# Designing a minibinder against DJ-1

Target, from the protein deglycase DJ-1: MQSNRVHYDAVILPGGLGGSNNLAKSSKVKEILQEQEKSGRIIGAICAAPTALHAHGIAKGKTVTSHPSVKDKLDGYTYSEERVVRDGNLITSRGPGTAFEFGIELVRAVRGDDGEAEKLAGPMLIK

Starting binder, 64 residues: QFIYEEYFKGLRVEYFIDSNGEIFAIIFLRREPEEDDEDDDDEYEEYKKVLRNLIKVILRFLFQ

This is the structural model for those sequences.
């Protein structure tokens, strides 16, 4: 219950169908997500886990993605089929095949340093 | 119900068990306060370790 001694830059819901259902039912998860949203810090959800955001009323109206099998359970969001979707504080992704890209975006968002992001992404990625 | 937590560099995972015995988790990522006057090469290796750990935990639950 005491949550304020350590501030977390991101809270991530790791997915799995059963895990996502449990995250959606947990009042502790709701409190954690509401505090994260209130503070403007990063929320991440991959695979089926965006359904827990829906269940808790988190980040309503934002653009999200998810595992395709739960696309129809995300009323109230704008749905995208991109592999990783970031809308402000919210980062979502689709599944095991996008987990690496999801993780990169999460760590980049937590660091928040354009100089560090340029170092990791720019010259090493040949366009 | 909460079971336990694991700590990794820059990462904390809380594990819970439901009434059916299934385990689920929530992950906390924190940019740790580091001595910023240190060499950036060491920070790059820490970044890779944090990322590896984060993805490992995520994948653990995606294959259920």
């Amino acid at each position: 219950m005491q949550s304020n001694r350590v501030h977390y830059d991101a809270v991530i819901l790791p997915g799995g169908l059963g895990g996502s259902n449990n995250l959606a039912k947990s009042s502790k998860v709701k409190e954690i997500l509401q505090e994260q949203e209130k503070s403007g810090r990063i929320i991440g959800a991959i695979c089926a886990a965006p359904t827990a955001l829906h269940a808790h009323g988190i980040a309503k109206g934002k653009t999200v993605t998810s595992h395709p099998s739960v696309k129809d359970k995300l009323d109230g969001y704008t749905y995208s089929e991109e592999r990783v979707v970031r809308d402000g504080n919210l980062i979502t992704s689709r599944g095991p095949g996008t987990a690496f890209e999801f993780g990169i975006e999460l760590v980049r968002a937590v660091r928040g340093d354009d100089g560090e992001a340029e170092k990791l992404a720019g010259p090493m990625l040949i366009k | 119900q909460f079971i336990y937590e694991e700590y990794f560099k820059g990462l904390r995972v809380e594990y819970f068990i439901d009434s059916n015995g299934e385990i689920f988790a929530i992950i906390f990522l924190r940019r740790e306060p580091e001595e910023d006057d240190e060499d950036d090469d060491d920070e790059y290796e820490e970044y890779k370790k944090v990322l590896r750990n984060l993805i490992k935990v995520i994948l653990r639950f995606l294959f259920q």

## The site

The binder met the target with a β-sheet and a helix. Binder Ile27 and Leu29, in the third strand, made backbone hydrogen bonds with target Asp9, Ala10 and Ile12. The binder helix lay along a largely hydrophobic target surface running from Leu120 past Phe100 to Pro96.

All structures and outcomes here came from computational prediction and may not match real binding. Each mutant was built on the best design so far, called the baseline, and compared with it.

## The paired strand and its neighbours

Ala25→Val/Phe61→Leu was predicted to make the binder hold the target less tightly. Both new side chains touched target Pro14, while binder Ile26 shifted from target Val11, Leu13 and Ile32 to Val29. Extra bulk at position 25 may have nudged the strand, but neither edit was tested alone.

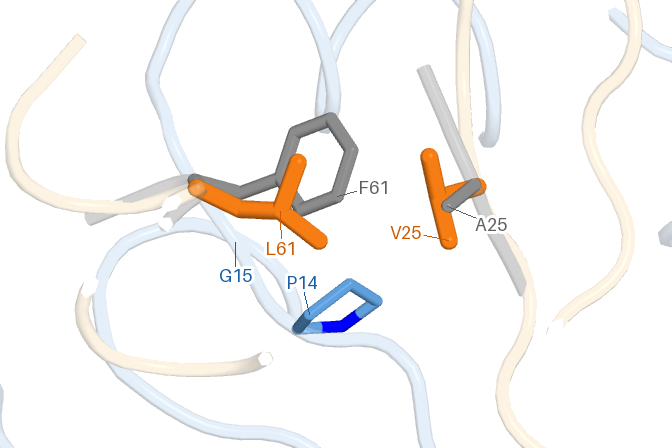
Phe61→Leu and Ala25→Val beside target Pro14 and Gly15, with old side chains gray, new ones orange and target residues blue. Only one of the repeated predictions is pictured each time, with dashes for its possible hydrogen bonds; the text counts only contacts that most of the models share.

Arg30→Leu/Leu51→Met left predicted binding on par with the baseline. Binder position 30 traded target Val6 for Tyr8. Met51 kept leucine's contacts with target Phe100, Gly103 and Ile104 and reached Val107, suggesting that this greasy patch accepted either flexible hydrophobic side chain.

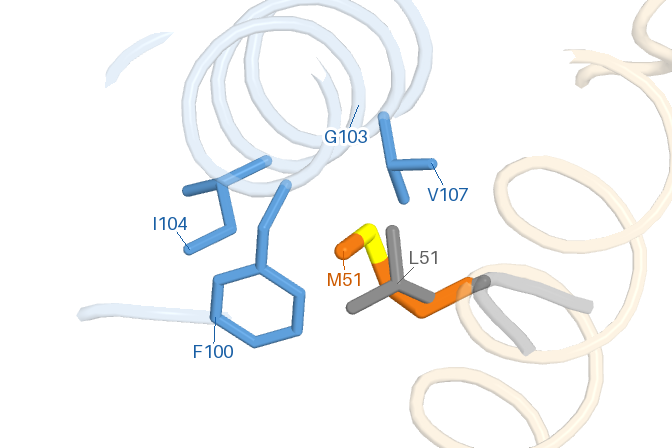
Leu51→Met among target Phe100, Gly103, Ile104 and Val107.

For Arg12→Val/Leu29→Pro/Tyr44→Val/Phe61→Asn, predicted affinity fell sharply. No reliable bound arrangement emerged. Binder Leu29 had paired with target Asp9 and Ala10, and proline, which lacks a backbone NH, is a poor strand partner. That made it a plausible culprit, though the other edits also altered interface residues.

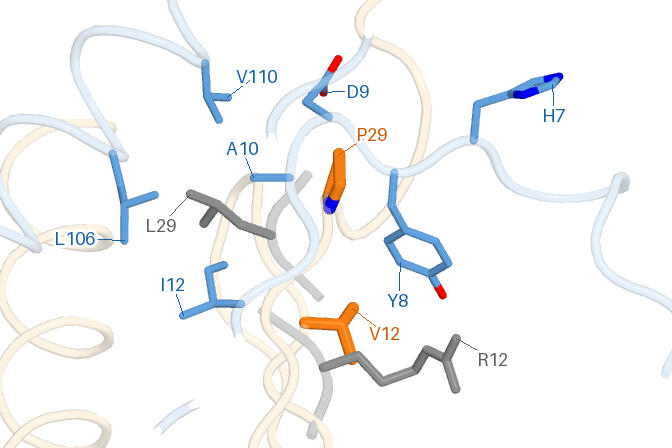
Leu29→Pro and Arg12→Val, laid onto the baseline's pose near target Tyr8, Asp9 and Ala10.

Introduced into the baseline, Arg12→Leu/Phe16→Asn preserved predicted binding. Binder Leu12 still rested on target Tyr8 without arginine's hydrogen bond, and Asn16 gave up only a glancing contact with target Lys28. Both lost interactions appeared dispensable.

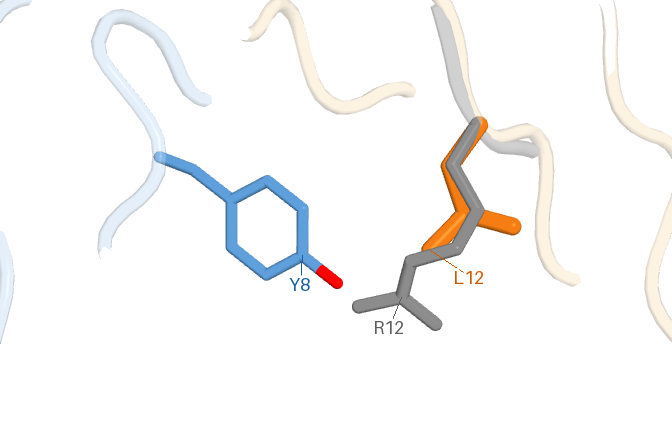
Arg12→Leu beside target Tyr8.

## The helix face and the sheet beside it

Put simply, Glu32→Asn/Ile55→Val made the modelled binder stick more tightly. Binder Val55, though smaller than isoleucine, touched target Ala99 as well as Phe100. Asn32 grazed target Arg111, and binder Leu29 gained target Ile12 and Leu106. A shorter side chain may have let the helix settle closer, although the two edits were not separated. This mutant became the baseline.

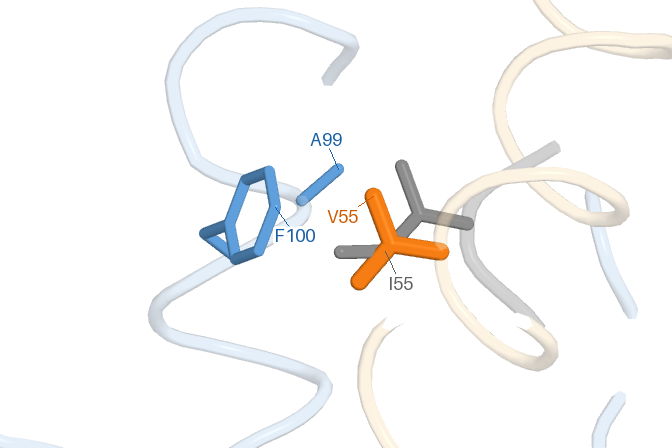
Ile55→Val against target Ala99 and Phe100.

Arg12→Leu/Ala25→Trp/Ile27→Val/Phe63→Val was expected to bind far more loosely. Binder Val27 kept its pairing with target Ile12, but Val63 no longer reached target Pro96, and binder Asp18 lost its hydrogen bond to target Asn22. Trp25 only skimmed the target despite its size. Since Leu12 had been tolerated earlier, suspicion fell on the other edits, including a second enlargement of position 25.

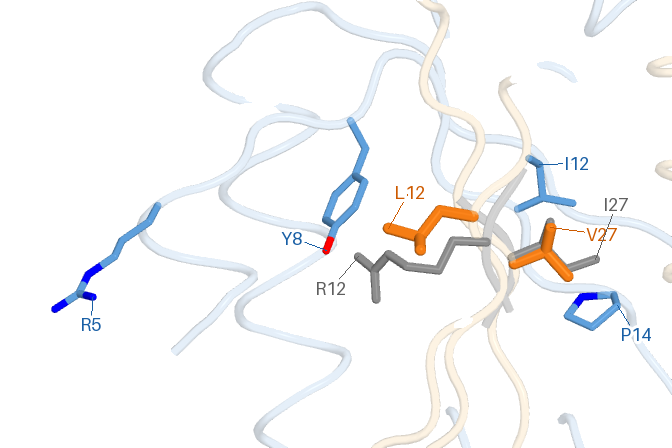
Ile27→Val and Arg12→Leu near target Tyr8, Ile12 and Pro14.

With Asp40→Glu/Phe61→Val, computed affinity stayed level. Binder position 40 made no lasting target contact in either form. Val61 met target Pro14 as phenylalanine had, so an aromatic ring seemed unnecessary there.

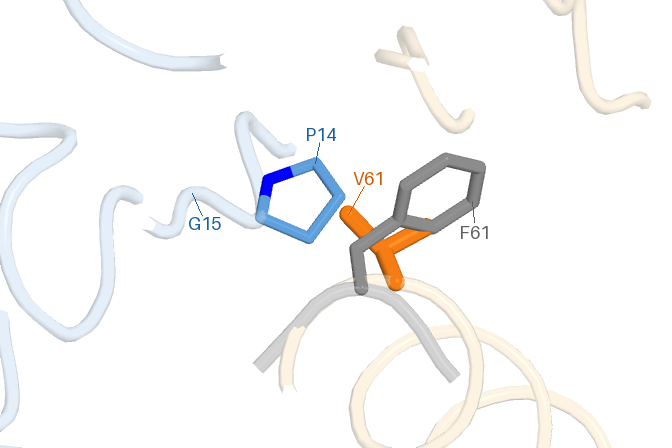
Phe61→Val beside target Pro14 and Gly15.

Built into the baseline, Arg31→Leu/Lys48→Arg/Phe61→Val/Phe63→Tyr tightened predicted binding. Binder Lys48 had made no stable target contact, whereas Arg48 hydrogen-bonded to the backbone of target Lys119 and lay against Pro123 and Met124. Binder Tyr44 also gained a hydrogen bond to target Glu116. Leu31, Val61 and Tyr63 kept their predecessors' contacts. Arginine's longer reach offered one explanation, but it was not isolated. All four edits were carried forward.

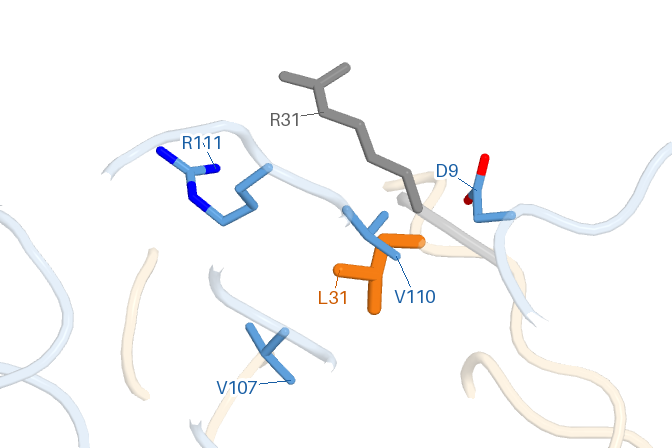
Arg31→Leu near target Asp9, Val110 and Arg111.

## The charged rim

Glu22→Gln/Glu43→Asp left the binder sticking about as before in the prediction. Binder Gln22 settled against target Gly18, which glutamate had only brushed, while the shorter Asp43 lost the salt bridge to target Arg111. That bridge may have been worth little, as is common when water competes for both charges.

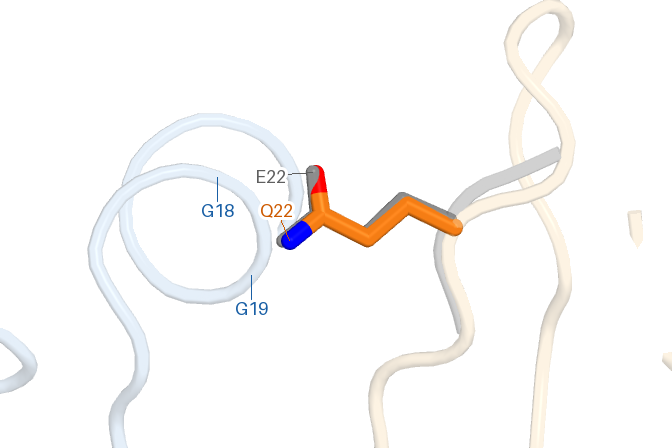
Glu22→Gln near target Gly18 and Gly19.

Lys9→Pro/Glu22→Gln/Tyr44→Glu/Tyr47→Phe was likewise modelled as equal to the baseline. Binder Pro9 sat in a loop clear of the target, and Gln22 made only light contact. Glu44 exchanged tyrosine's contacts with target Glu116, Lys119 and Leu120 for a salt bridge to Arg111. Phe47 lost a hydrogen bond to that arginine, and its contact with target Leu120. Gains and losses may have cancelled.

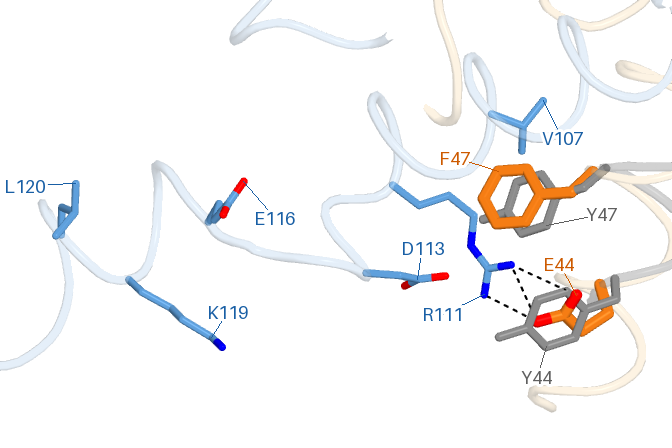
Tyr44→Glu and Tyr47→Phe near target Arg111, Glu116 and Leu120.

## The strand's side chains and the length of the helix

For Glu22→Met/Ile27→Leu/Leu29→Phe/Tyr63→Met, predicted affinity held steady. Binder Leu27 and Phe29 retained the backbone pairing, and the new ring reached target Val107 and Val110. Met63 still covered target Pro96, while Met22 had no regular partner. These hydrophobic replacements apparently kept the same surfaces buried.

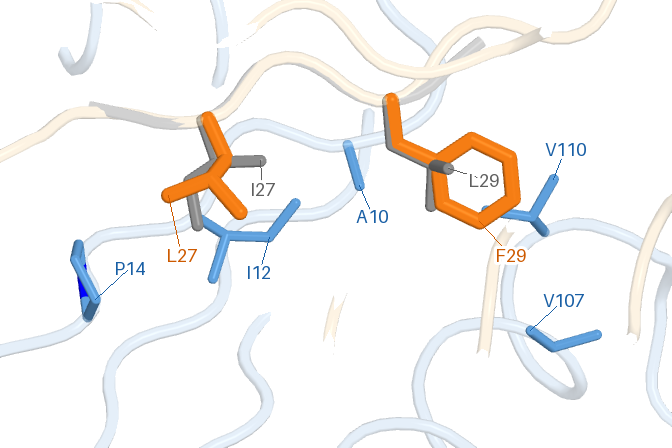
Leu29→Phe and Ile27→Leu near target Ala10, Ile12, Pro14, Val107 and Val110.

Added to the baseline, Phe24→Tyr/Tyr44→Lys/Arg52→Lys/Tyr63→Asn maintained computed binding. Binder Tyr24 kept the ring against target Gly19, Asn22 and Leu23. Lys44 and Asn63 only grazed the target, and Lys52 let go of target Met124. Such mild consequences suggested that these helix positions were peripheral.

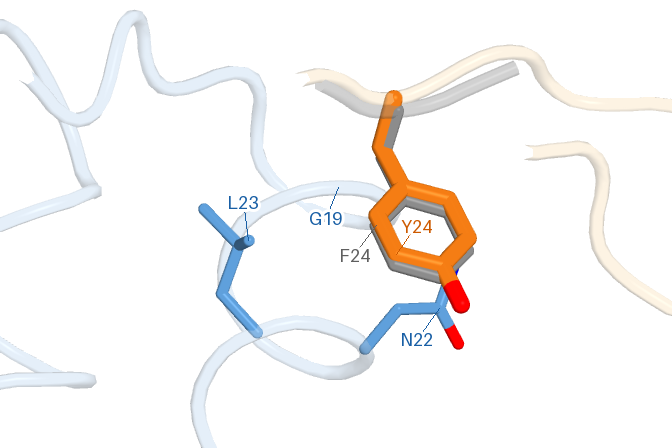
Phe24→Tyr against target Gly19, Asn22 and Leu23.

Ile27→Ala/Leu29→Arg/Leu51→Lys/Leu62→Gly made the binder stick much less tightly in the model. It had no dependable placement on the target. Binder positions 29 and 51 now carried charges where leucines had met hydrophobic target surface. Ala27 and Gly62 removed the bulk that had covered target Ile12, Pro14, Cys47 and Pro96. Any of these changes could have contributed.

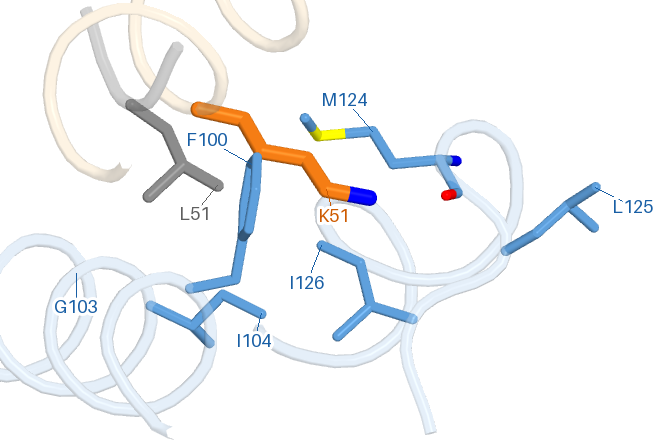
Leu51→Lys, laid onto the baseline's pose near target Phe100, Gly103, Ile104 and Met124.

Arg12→Lys/Asp18→Glu/Glu22→Lys/Arg48→Asn was predicted to match the baseline. Binder Lys12 and Glu18 kept the hydrogen bonds to target Tyr8 and Asn22, and Lys22 stayed off the target. Asn48 bonded to the backbone of target Leu120 instead of Lys119 and still touched Met124, so arginine was apparently not the only workable choice.

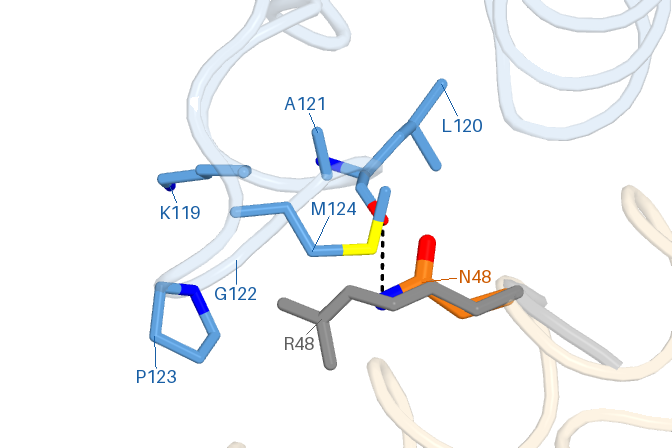
Arg48→Asn beside target Lys119, Leu120, Pro123 and Met124.

For Phe16→His/Ile26→Asn/Leu29→Val/Leu51→Pro, expected affinity dropped steeply. The prediction could not place the binder with any certainty. Proline in mid-helix probably distorted the binder opposite target Phe100, and Asn26 put a polar group where isoleucine had met target Val11, Leu13 and Ile32. The separate effects of these edits, and of His16 and Val29, remained unknown.

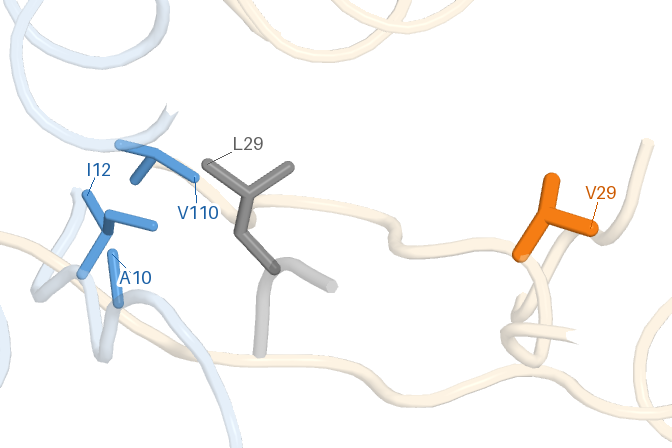
Leu29→Val, laid onto the baseline's pose near target Ala10, Ile12 and Val110.

## Aromatic residues across the interface

Engineered into the baseline, Phe28→Tyr/Asp42→Glu/Tyr47→Leu/Arg52→Leu strengthened predicted binding. Binder Leu52 touched target Phe100 as well as Met124, plausibly widening the hydrophobic patch around binder Leu51. Leu47 left target Val107 and Arg111 to lie against Glu116 and Leu120. Tyr28 kept the contacts with target Tyr8, Val11 and Ile32, and Glu42 made none. Binder Ile26 again shifted to target Val29, so that movement need not be harmful. The four edits entered the baseline together, with none individually credited.

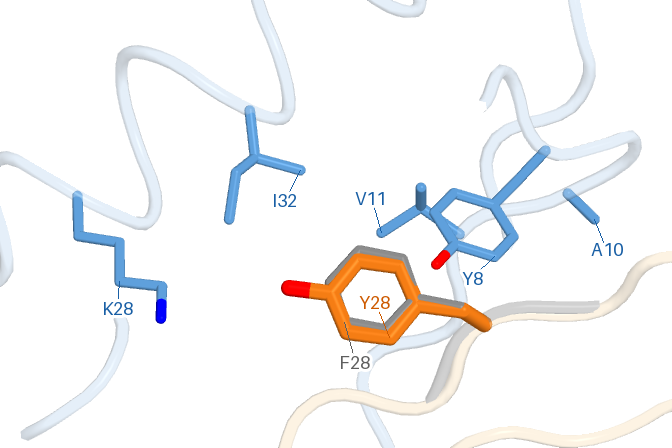
Phe28→Tyr near target Tyr8, Val11 and Ile32.

Arg12→Leu/Phe24→Glu/Asn32→Ser/Tyr44→Phe loosened the binder's predicted hold. Binder Glu24 still touched target Gly19, Asn22 and Leu23, but replaced a ring with a charge that may have been costly to bury. Ser32 switched its hydrogen bonding from target Arg111 to Asp9, Phe44 lost target Pro123, and Leu12 again lacked the bond to target Tyr8. The contacts did not single out a cause.

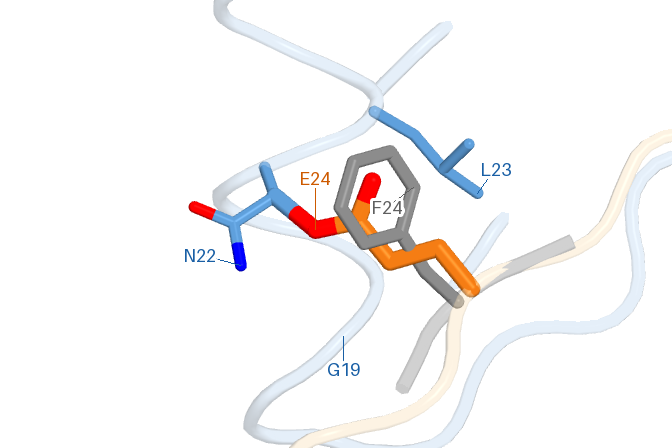
Phe24→Glu against target Gly19, Asn22 and Leu23.

## What the target asks of a binder

The best design carried Phe28→Tyr/Arg31→Leu/Glu32→Asn/Asp42→Glu/Tyr47→Leu/Lys48→Arg/Arg52→Leu/Ile55→Val/Phe61→Val/Phe63→Tyr. It had a confidently modelled interface and was predicted to bind far better than the starting binder.

Its sequence: QFIYEEYFKGLRVEYFIDSNGEIFAIIYLRLNPEEDDEDDDEEYEELRKVLLNLVKVILRVLYQ

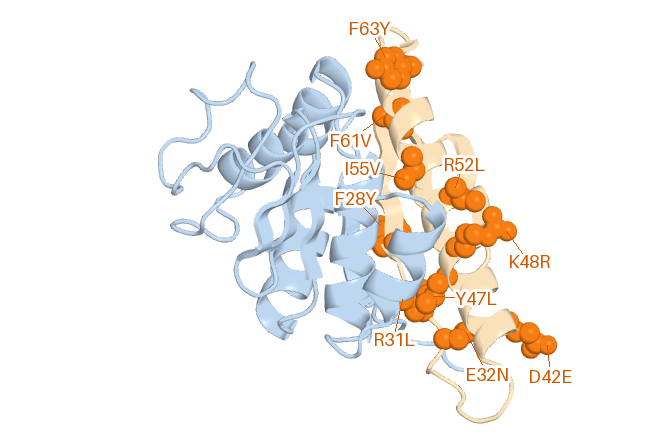
The final complex, with the target pale blue, the binder pale orange and side chains that differ from the start as orange spheres.

The predictions favored a strand paired with target Asp9, Ala10 and Ile12, bearing sizeable hydrophobic residues at binder positions 27 (Ile or Leu) and 29 (Leu or Phe). Binder positions 24 and 28 accepted Phe or Tyr.

On the binder helix, they favored Leu or Met at 51, with Leu52 and Val55 around target Phe100, and retained Ile58 and Leu62 near target Phe102 and Cys47. Valine sufficed at binder position 61, and Arg or Asn at 48 could reach the target backbone. Binder positions 12, 22, 43 and 44 tolerated some variety.

With the caution that edits came in groups, the predictions argued against proline in the paired strand or mid-helix, charge at binder positions 24, 29 and 51, extra bulk at 25, and small or polar replacements at 26, 27 and 62.